A minibinder against an oxalate:formate antiporter

The target was a protein annotated as an oxalate:formate antiporter, possibly a single domain of it. Its binding site consisted mostly of loops, with neighbouring helices contributing charged and polar side chains.

Target sequence: MARKQKTADDFIHHLFVHMNDVDHFVIYSGLTLKQFISSVDPIPNLLLLKHCYDDGLFNMHTQFDFISIDEMTKFVKKMDDTEGDLCWVDFAGERDVNQLTALEQAELLYISHKKEPIHSPFFAKLQNRYLYYASENDKLTKVYFRYLNDSEYLISNLFNHLVKEKEGNGSFWRRKSKDTIPTLDPIVLKAYRPFIKEGALLSLYKMEKQNNCYGVEIRTLSDYDYPDEVWDDLDVILKQNYDELIKIT

The starting design was an 89-residue helical minibinder: METIDELIDRAIDAVDKYVEKDGIAFREFVEGLKELLDKLNEDDAKEEVDKLIVIAEELERDPKFDEKARKDVKIVKFILFDIEELLNE

A model of the two together, with the target as the first chain:
Amino acid sequence: MARKQKTADDFIHHLFVHMNDVDHFVIYSGLTLKQFISSVDPIPNLLLLKHCYDDGLFNMHTQFDFISIDEMTKFVKKMDDTEGDLCWVDFAGERDVNQLTALEQAELLYISHKKEPIHSPFFAKLQNRYLYYASENDKLTKVYFRYLNDSEYLISNLFNHLVKEKEGNGSFWRRKSKDTIPTLDPIVLKAYRPFIKEGALLSLYKMEKQNNCYGVEIRTLSDYDYPDEVWDDLDVILKQNYDELIKIT
Amino acid sequence: METIDELIDRAIDAVDKYVEKDGIAFREFVEGLKELLDKLNEDDAKEEVDKLIVIAEELERDPKFDEKARKDVKIVKFILFDIEELLNE
Repeated sequence: MARKQKTADDFIHHLFVHMNDVDHFVIYSGLTLKQFISSVDPIPNLLLLKHCYDDGLFNMHTQFDFISIDEMTKFVKKMDDTEGDLCWVDFAGERDVNQLTALEQAELLYISHKKEPIHSPFFAKLQNRYLYYASENDKLTKVYFRYLNDSEYLISNLFNHLVKEKEGNGSFWRRKSKDTIPTLDPIVLKAYRPFIKEGALLSLYKMEKQNNCYGVEIRTLSDYDYPDEVWDDLDVILKQNYDELIKIT
Repeated sequence: METIDELIDRAIDAVDKYVEKDGIAFREFVEGLKELLDKLNEDDAKEEVDKLIVIAEELERDPKFDEKARKDVKIVKFILFDIEELLNE
């Protein structure tokens, strides 16, 4: 019996995720800097290890540019229009950056050139939660997380923002109360970590036969080594049945 | 979901084998992990985790230890981050 098949345009968003829970990083595709920054708790400062941004502040101790929380909105908006790779670590305060030893500074310089850390990219003096690396050519974003639970928090907030936008752009006559807007709890996503560890496509859509109900279809992509291959084959992938469905009610 | 006790046990198991081979630094590190297990319900548990994280950073970066030992210290460092997160909840 033939089933109704969805195409790429039937979805609100597609997100490729591949978690490495040993080294505490996640590879994303379909995630922008704006989406990242808006989907995690506010980040106080960014130390820019690789970038094309002209209007940042400058740290004399490390000789890297940096972005403070006051400049974050301007920075994120400019990066939407800028091509090139972007690499940063967050930090609590400039006093802490000025405490970095010569060895720690050399490690940051290594990351800026090699795009991979020598050791885990977390520095007690910075109290950093992330190392963020976006590659334009590879169409991927690699994020190291001090706390892996932040990865499910990020995905939940991303989808909850997209759901909220979809509901706000809905019927012009009368929208349902915002009190009824469904949300995805990050704890629900944590149960699906085994699929995300294999590499998965997460596809968000609005369920047509149920008011205020959304779904996230999960498709494990063990046959794909690189995110750009996923996007080339997206319609083929979507013709296959999903492995799991998360309902957002 | 692992408890903090289970996380500490896993951390000890990851590096206990280096106590005899890599000397006093790993003995002190393992003893620190065992002390944390005994102090989990005390007010200073977070400070003890922070001290152990600093020690783990130093061991991970110290070239006098072989690559296998330093990789296992990295695993313990991430376990300590998980403990830190749980203590903050």

The binder's third helix lay against target residues H119 to A124, near E104 and E107. Its fourth helix shared that loop and also reached the target's D23, H24 and the stretch from R146 to D150. All structures and binding outcomes described here were predicted by computer, and none was measured.

The paired substitutions E57Y and E60Y were predicted to be very harmful to binding. In the starting design, these third-helix glutamates made hydrogen bonds to the target, E57 with the backbone of A124 and E60 with S120. The mutant could not be placed reliably, and neither tyrosine could be blamed individually.

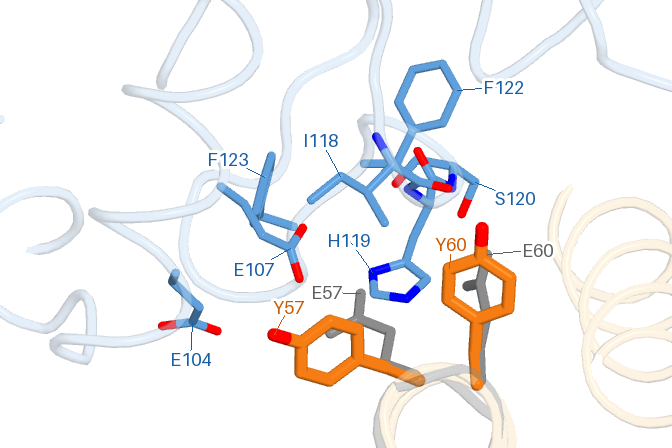
E57Y and E60Y laid onto the earlier pose near target H119, S120 and F123, with old side chains in gray, new ones in orange and target residues in blue. These views use one predicted model apiece and draw its polar contacts as dashes; the discussion ignores those that don't recur across predictions.

With F78A and F81I, the interface was expected to become much weaker. Both rings projected from the fourth helix, F78 onto target D23, H24, S120 and F122, and F81 onto F122, R146 and Y147. No dependable binding mode emerged, perhaps because the smaller side chains together covered too little of that surface.

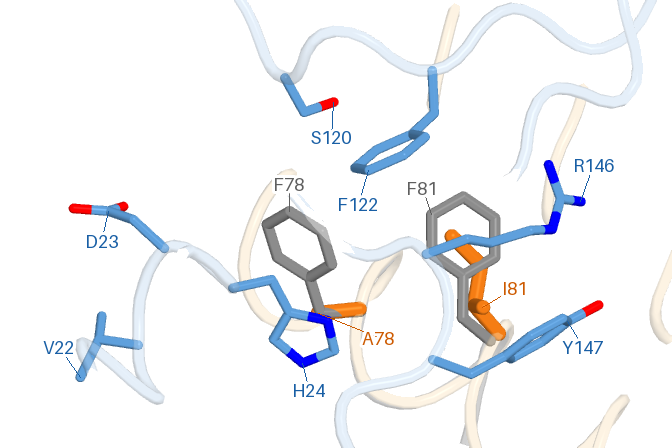
F78A and F81I laid onto the earlier pose near target H24, F122, R146 and Y147.

The F78N mutant looked, in the prediction, like a far worse binder than the starting design. A small amide replaced the ring that had lain against target H24 and F122, and the complex was too uncertain to show what the asparagine did in this sequence.

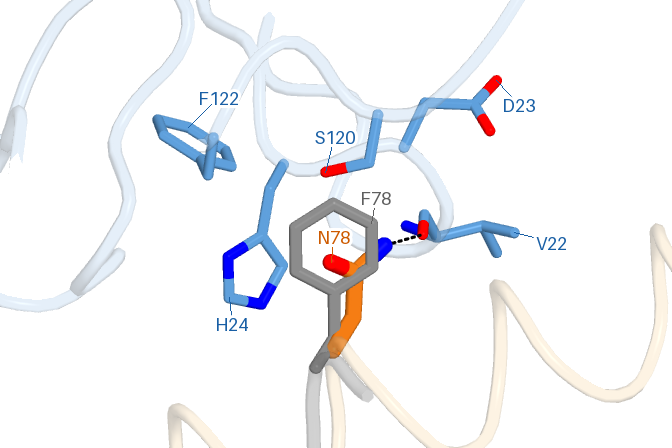
F78N with target V22, D23, H24, S120 and F122.

K74R raised the predicted affinity, and this mutant became the baseline for comparison. On the fourth helix, the lysine had formed a salt bridge with target D23 and touched S120, whereas the arginine lay against H119 and hydrogen-bonded to its backbone. Binder E85 and E89 gained hydrogen bonds to target N149, while E60 and R61 gave up some contacts, so the benefit may have come from a broader resettling of the binder.

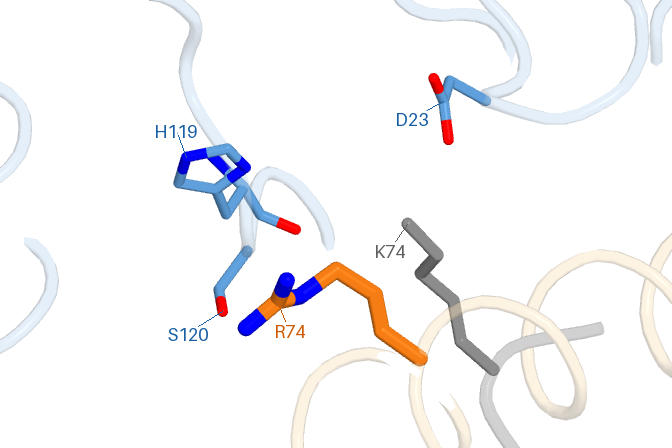
K74R with target D23, H119 and S120.

For modelled binding, E84W was severely damaging. This fourth-helix glutamate had made a salt bridge with target R146 and a hydrogen bond with Y147. Tryptophan still leaned on Y147 but supplied neither polar interaction, and binder E89 lost its bond to target N149.

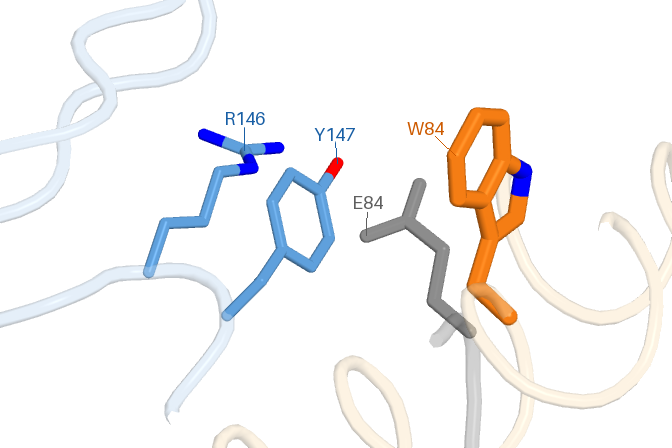
E84W with target R146 and Y147.

Under F81E and E85D, the computed interface became far weaker. In the baseline, F81 rested on target F122 and R146, and E85, a turn further along, hydrogen-bonded to N149. The mutant had no reliable placement. Putting a charge on a packing surface or shortening the reach to N149 could each have contributed.

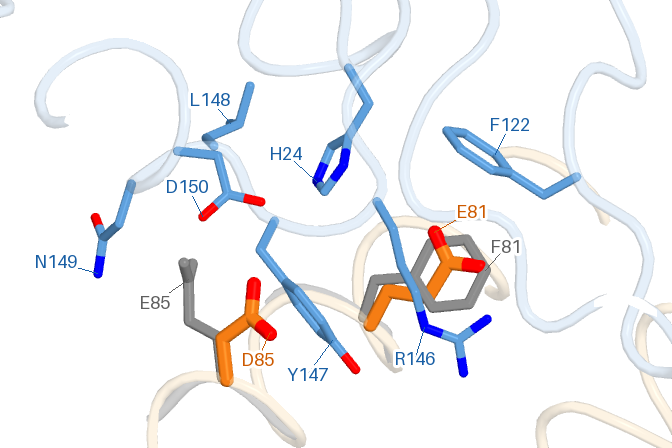
F81E and E85D laid onto the earlier pose near target F122, R146, Y147 and N149.

The single mutant F78A was predicted to be a much poorer binder than the baseline. Alanine kept contact with target H24 but no longer reached D23, P121 or F122, and binder R74 lost its hydrogen bond to target H119. A methyl group apparently offered nothing in exchange for the lost packing.

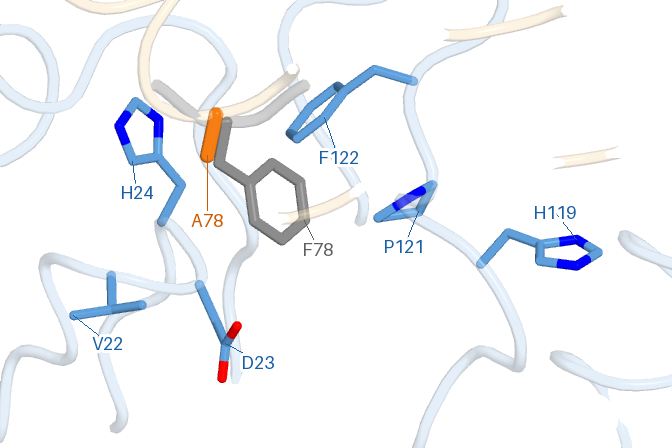
F78A with target D23, H24, H119, P121 and F122.

D82Y sharply reduced the binder's expected affinity. The aspartate, on the fourth helix, had hydrogen-bonded to target H24. A bulky phenol may have been unable to fit where the short carboxylate did, although the mutant complex was too uncertain to confirm this.

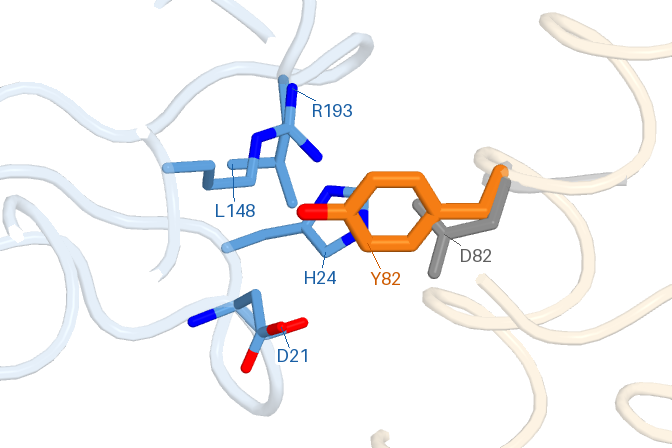
D82Y laid onto the earlier pose near target D21, H24, L148 and R193.

Combining E57R with R74S did great harm to predicted binding. E57 had sat against target F123 and A124, and R74 against H119. An arginine at 57 might seem a good match for the nearby target E104, yet no convincing arrangement of the two proteins was found, and this pair alone could not show which substitution was responsible.

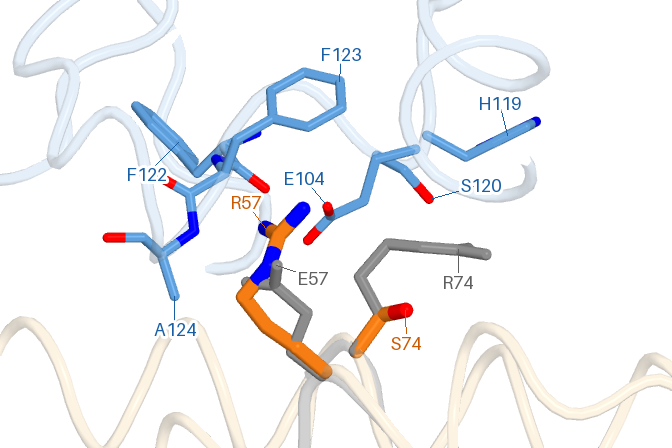
E57R and R74S laid onto the earlier pose near target E104, H119, F123 and A124.

With E84L, the modelled interface weakened greatly. Leucine only grazed target Y147, the salt bridge to R146 was gone, and binder E89 again let go of target N149. Taken with the tryptophan result, this suggested that position 84 depended on its carboxylate, for which hydrophobic bulk was no replacement.

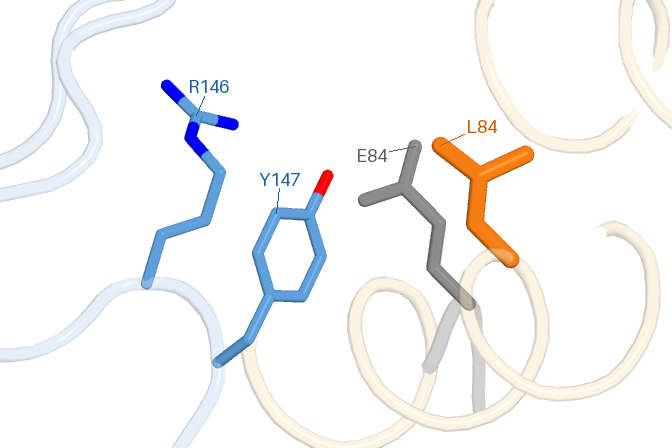
E84L with target R146 and Y147.

The R74Y mutant came out as a far worse predicted binder than the baseline. Tyrosine settled against target S120 and gave up the arginine's hold on H119. Further along the binder, E85 and E89 lost the hydrogen bonds to target N149 that had arrived with K74R.

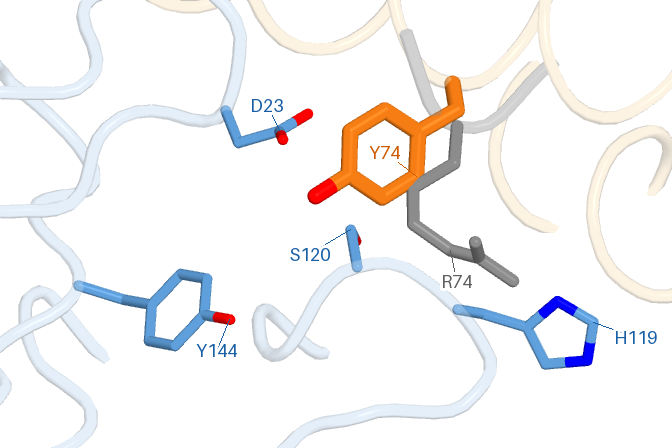
R74Y with target D23, H119, S120 and Y144.

R74S alone left the expected affinity about the same, and arginine was retained. Serine only brushed target H119 and S120, but binder R61 gained a salt bridge with target E107 and binder I75 met target V22, which may have compensated. This pointed to E57R, alone or in combination, as the likely problem in the earlier pair.

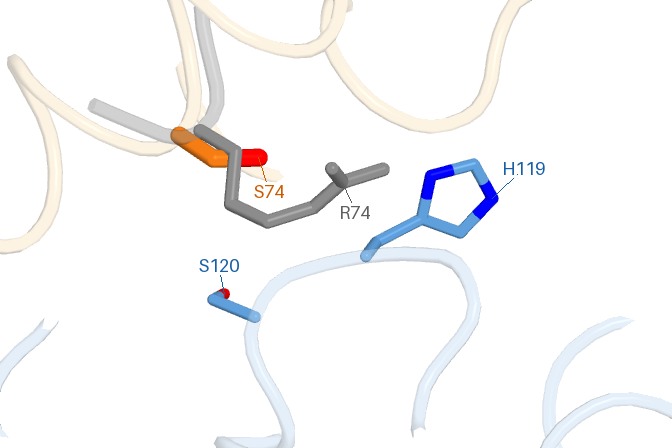
R74S with target H119 and S120.

Together, L37K and V73A were beneficial for predicted binding, and both joined K74R in the baseline. Neither position 37, on the second helix, nor 73, on the fourth, touched the target consistently before or after. The contacts did not explain the gain, and the two effects were not separated.

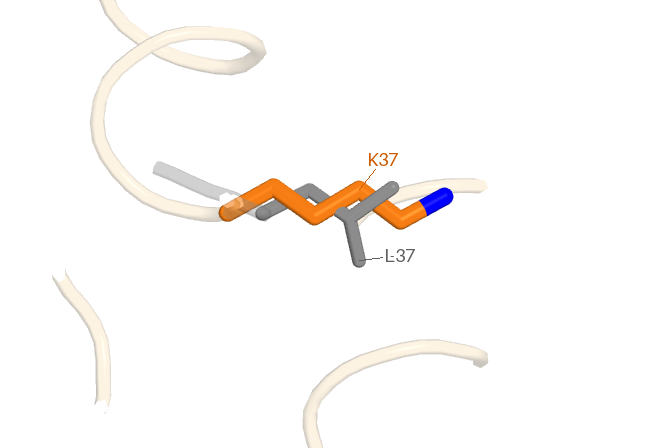
L37K, with no target residue close enough to be drawn.

Under F78R, the interface was predicted to be weaker than that of the new baseline. Arginine stayed against target D23 and H24 and added hydrogen bonds to the backbones of D23 and H119, but it lost the ring's contacts with P121 and F122. The new bonds may not have repaid the cost of ordering a long, charged side chain.

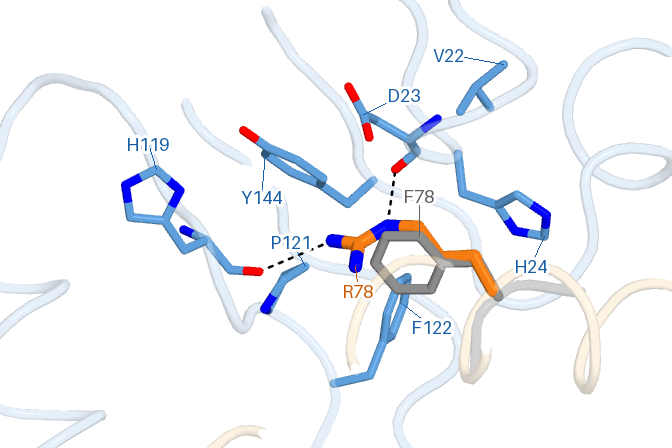
F78R with target D23, H24, H119, P121 and F122.

The R74H mutant was computed to bind much less well than the baseline. Histidine kept the hydrogen bond to the target's H119 backbone but lost the packing there, and the backbone of binder F78 lost its bond to target H24. Since serine had been tolerated and tyrosine had not, rigid rings seemed to fit this position poorly.

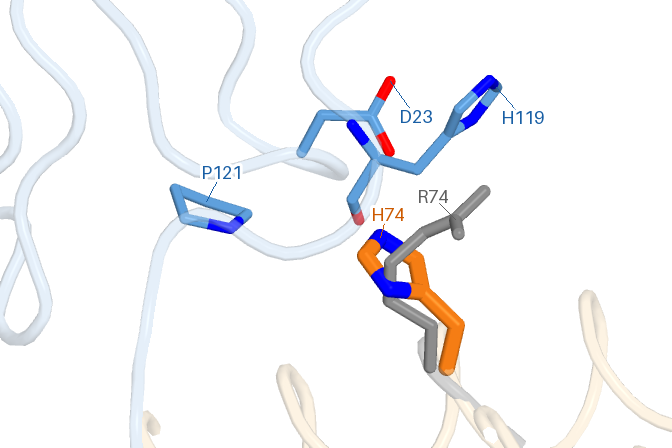
R74H with target D23, H119 and P121.

M1D made no appreciable difference to predicted affinity and was not kept. The binder's N-terminal methionine had only a glancing contact with target K190, and aspartate made no lasting contact despite its complementary charge.

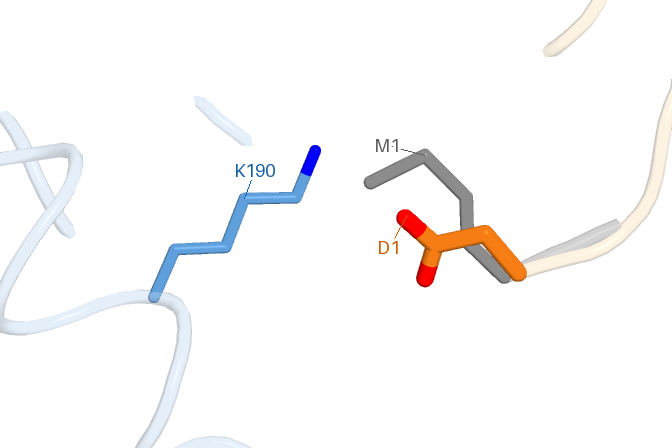
M1D with target K190.

F78N, now made alongside K74R, L37K and V73A, was beneficial for modelled binding and entered the baseline. Asparagine gave up the ring's contacts with target D23, P121 and F122, but it stayed against H24, kept the bond from its own backbone to that histidine, and added a hydrogen bond to the backbone of V22. A compact amide can satisfy an exposed backbone group, which alanine's side chain cannot do, and is cheaper to order than arginine. The same substitution had been very damaging in the starting design, so its value depended on one or more of the intervening changes, perhaps through how the fourth helix was seated.

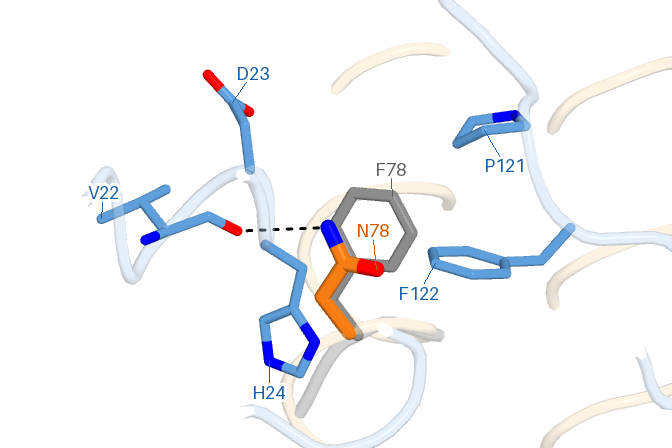
F78N with target V22, D23, H24, P121 and F122.

With R61K and E85Q, the predicted interface became much weaker. On the third helix, R61 had hydrogen-bonded to target S120 and the F122 backbone while lying against F123. Lysine turned instead to target E107 and H119, and binder E57 lost its hold on target F123 and A124. Q85 preserved the glutamate's contacts and added a hydrogen bond to target D150. The losses thus clustered around position 61, though neither substitution was tested alone.

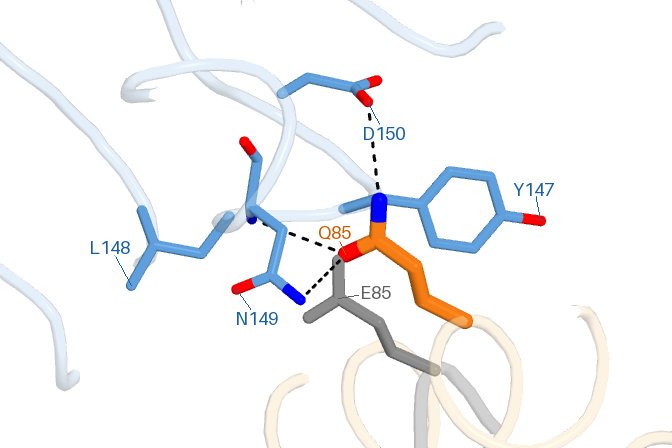
E85Q with target Y147, L148, N149 and D150.

The best design overall carried L37K, V73A, K74R and F78N. It was predicted to bind far better than the starting design, and its interface was modelled with confidence.

Its sequence was: METIDELIDRAIDAVDKYVEKDGIAFREFVEGLKELKDKLNEDDAKEEVDKLIVIAEELERDPKFDEKARKDARIVKNILFDIEELLNE

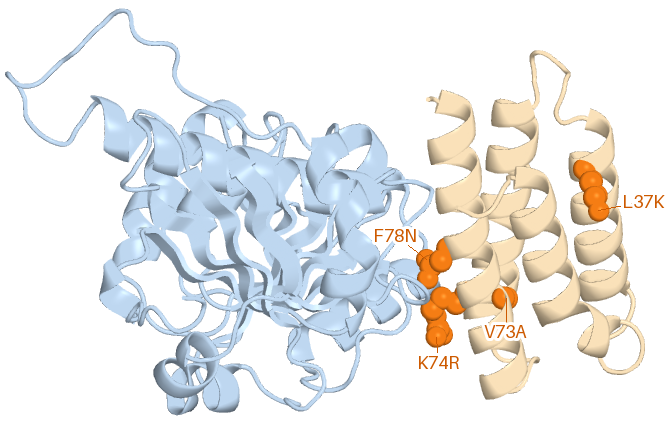
The whole final complex, with the target in pale blue, the binder in pale orange and the side chains that differ from the start as orange spheres.

The predictions favored a largely polar interface, with the binder's fourth helix spanning the target's loops. On that helix they preferred glutamate at 84 for target R146 and Y147, and aspartate at 82 for target H24. Arginine at 74 suited the target's H119 backbone, with serine about as good. At 78, asparagine bonded to the target's V22 backbone did best once the other retained substitutions were present, whereas phenylalanine was much better without them. The best design also kept F81 against target F122 and R146, E85 and E89 bonded to target N149, and E57, E60 and R61 along the target's S120 to A124 loop, although none of these was varied alone.

The predictions disfavored rings at 74, tyrosine at 82, hydrophobic replacements at 84, and alanine or arginine at 78. An extra hydrogen bond or salt bridge was no guarantee of better predicted binding when existing contacts were lost, and a substitution that did badly in one sequence could be worth testing again after the rest of the binder had changed.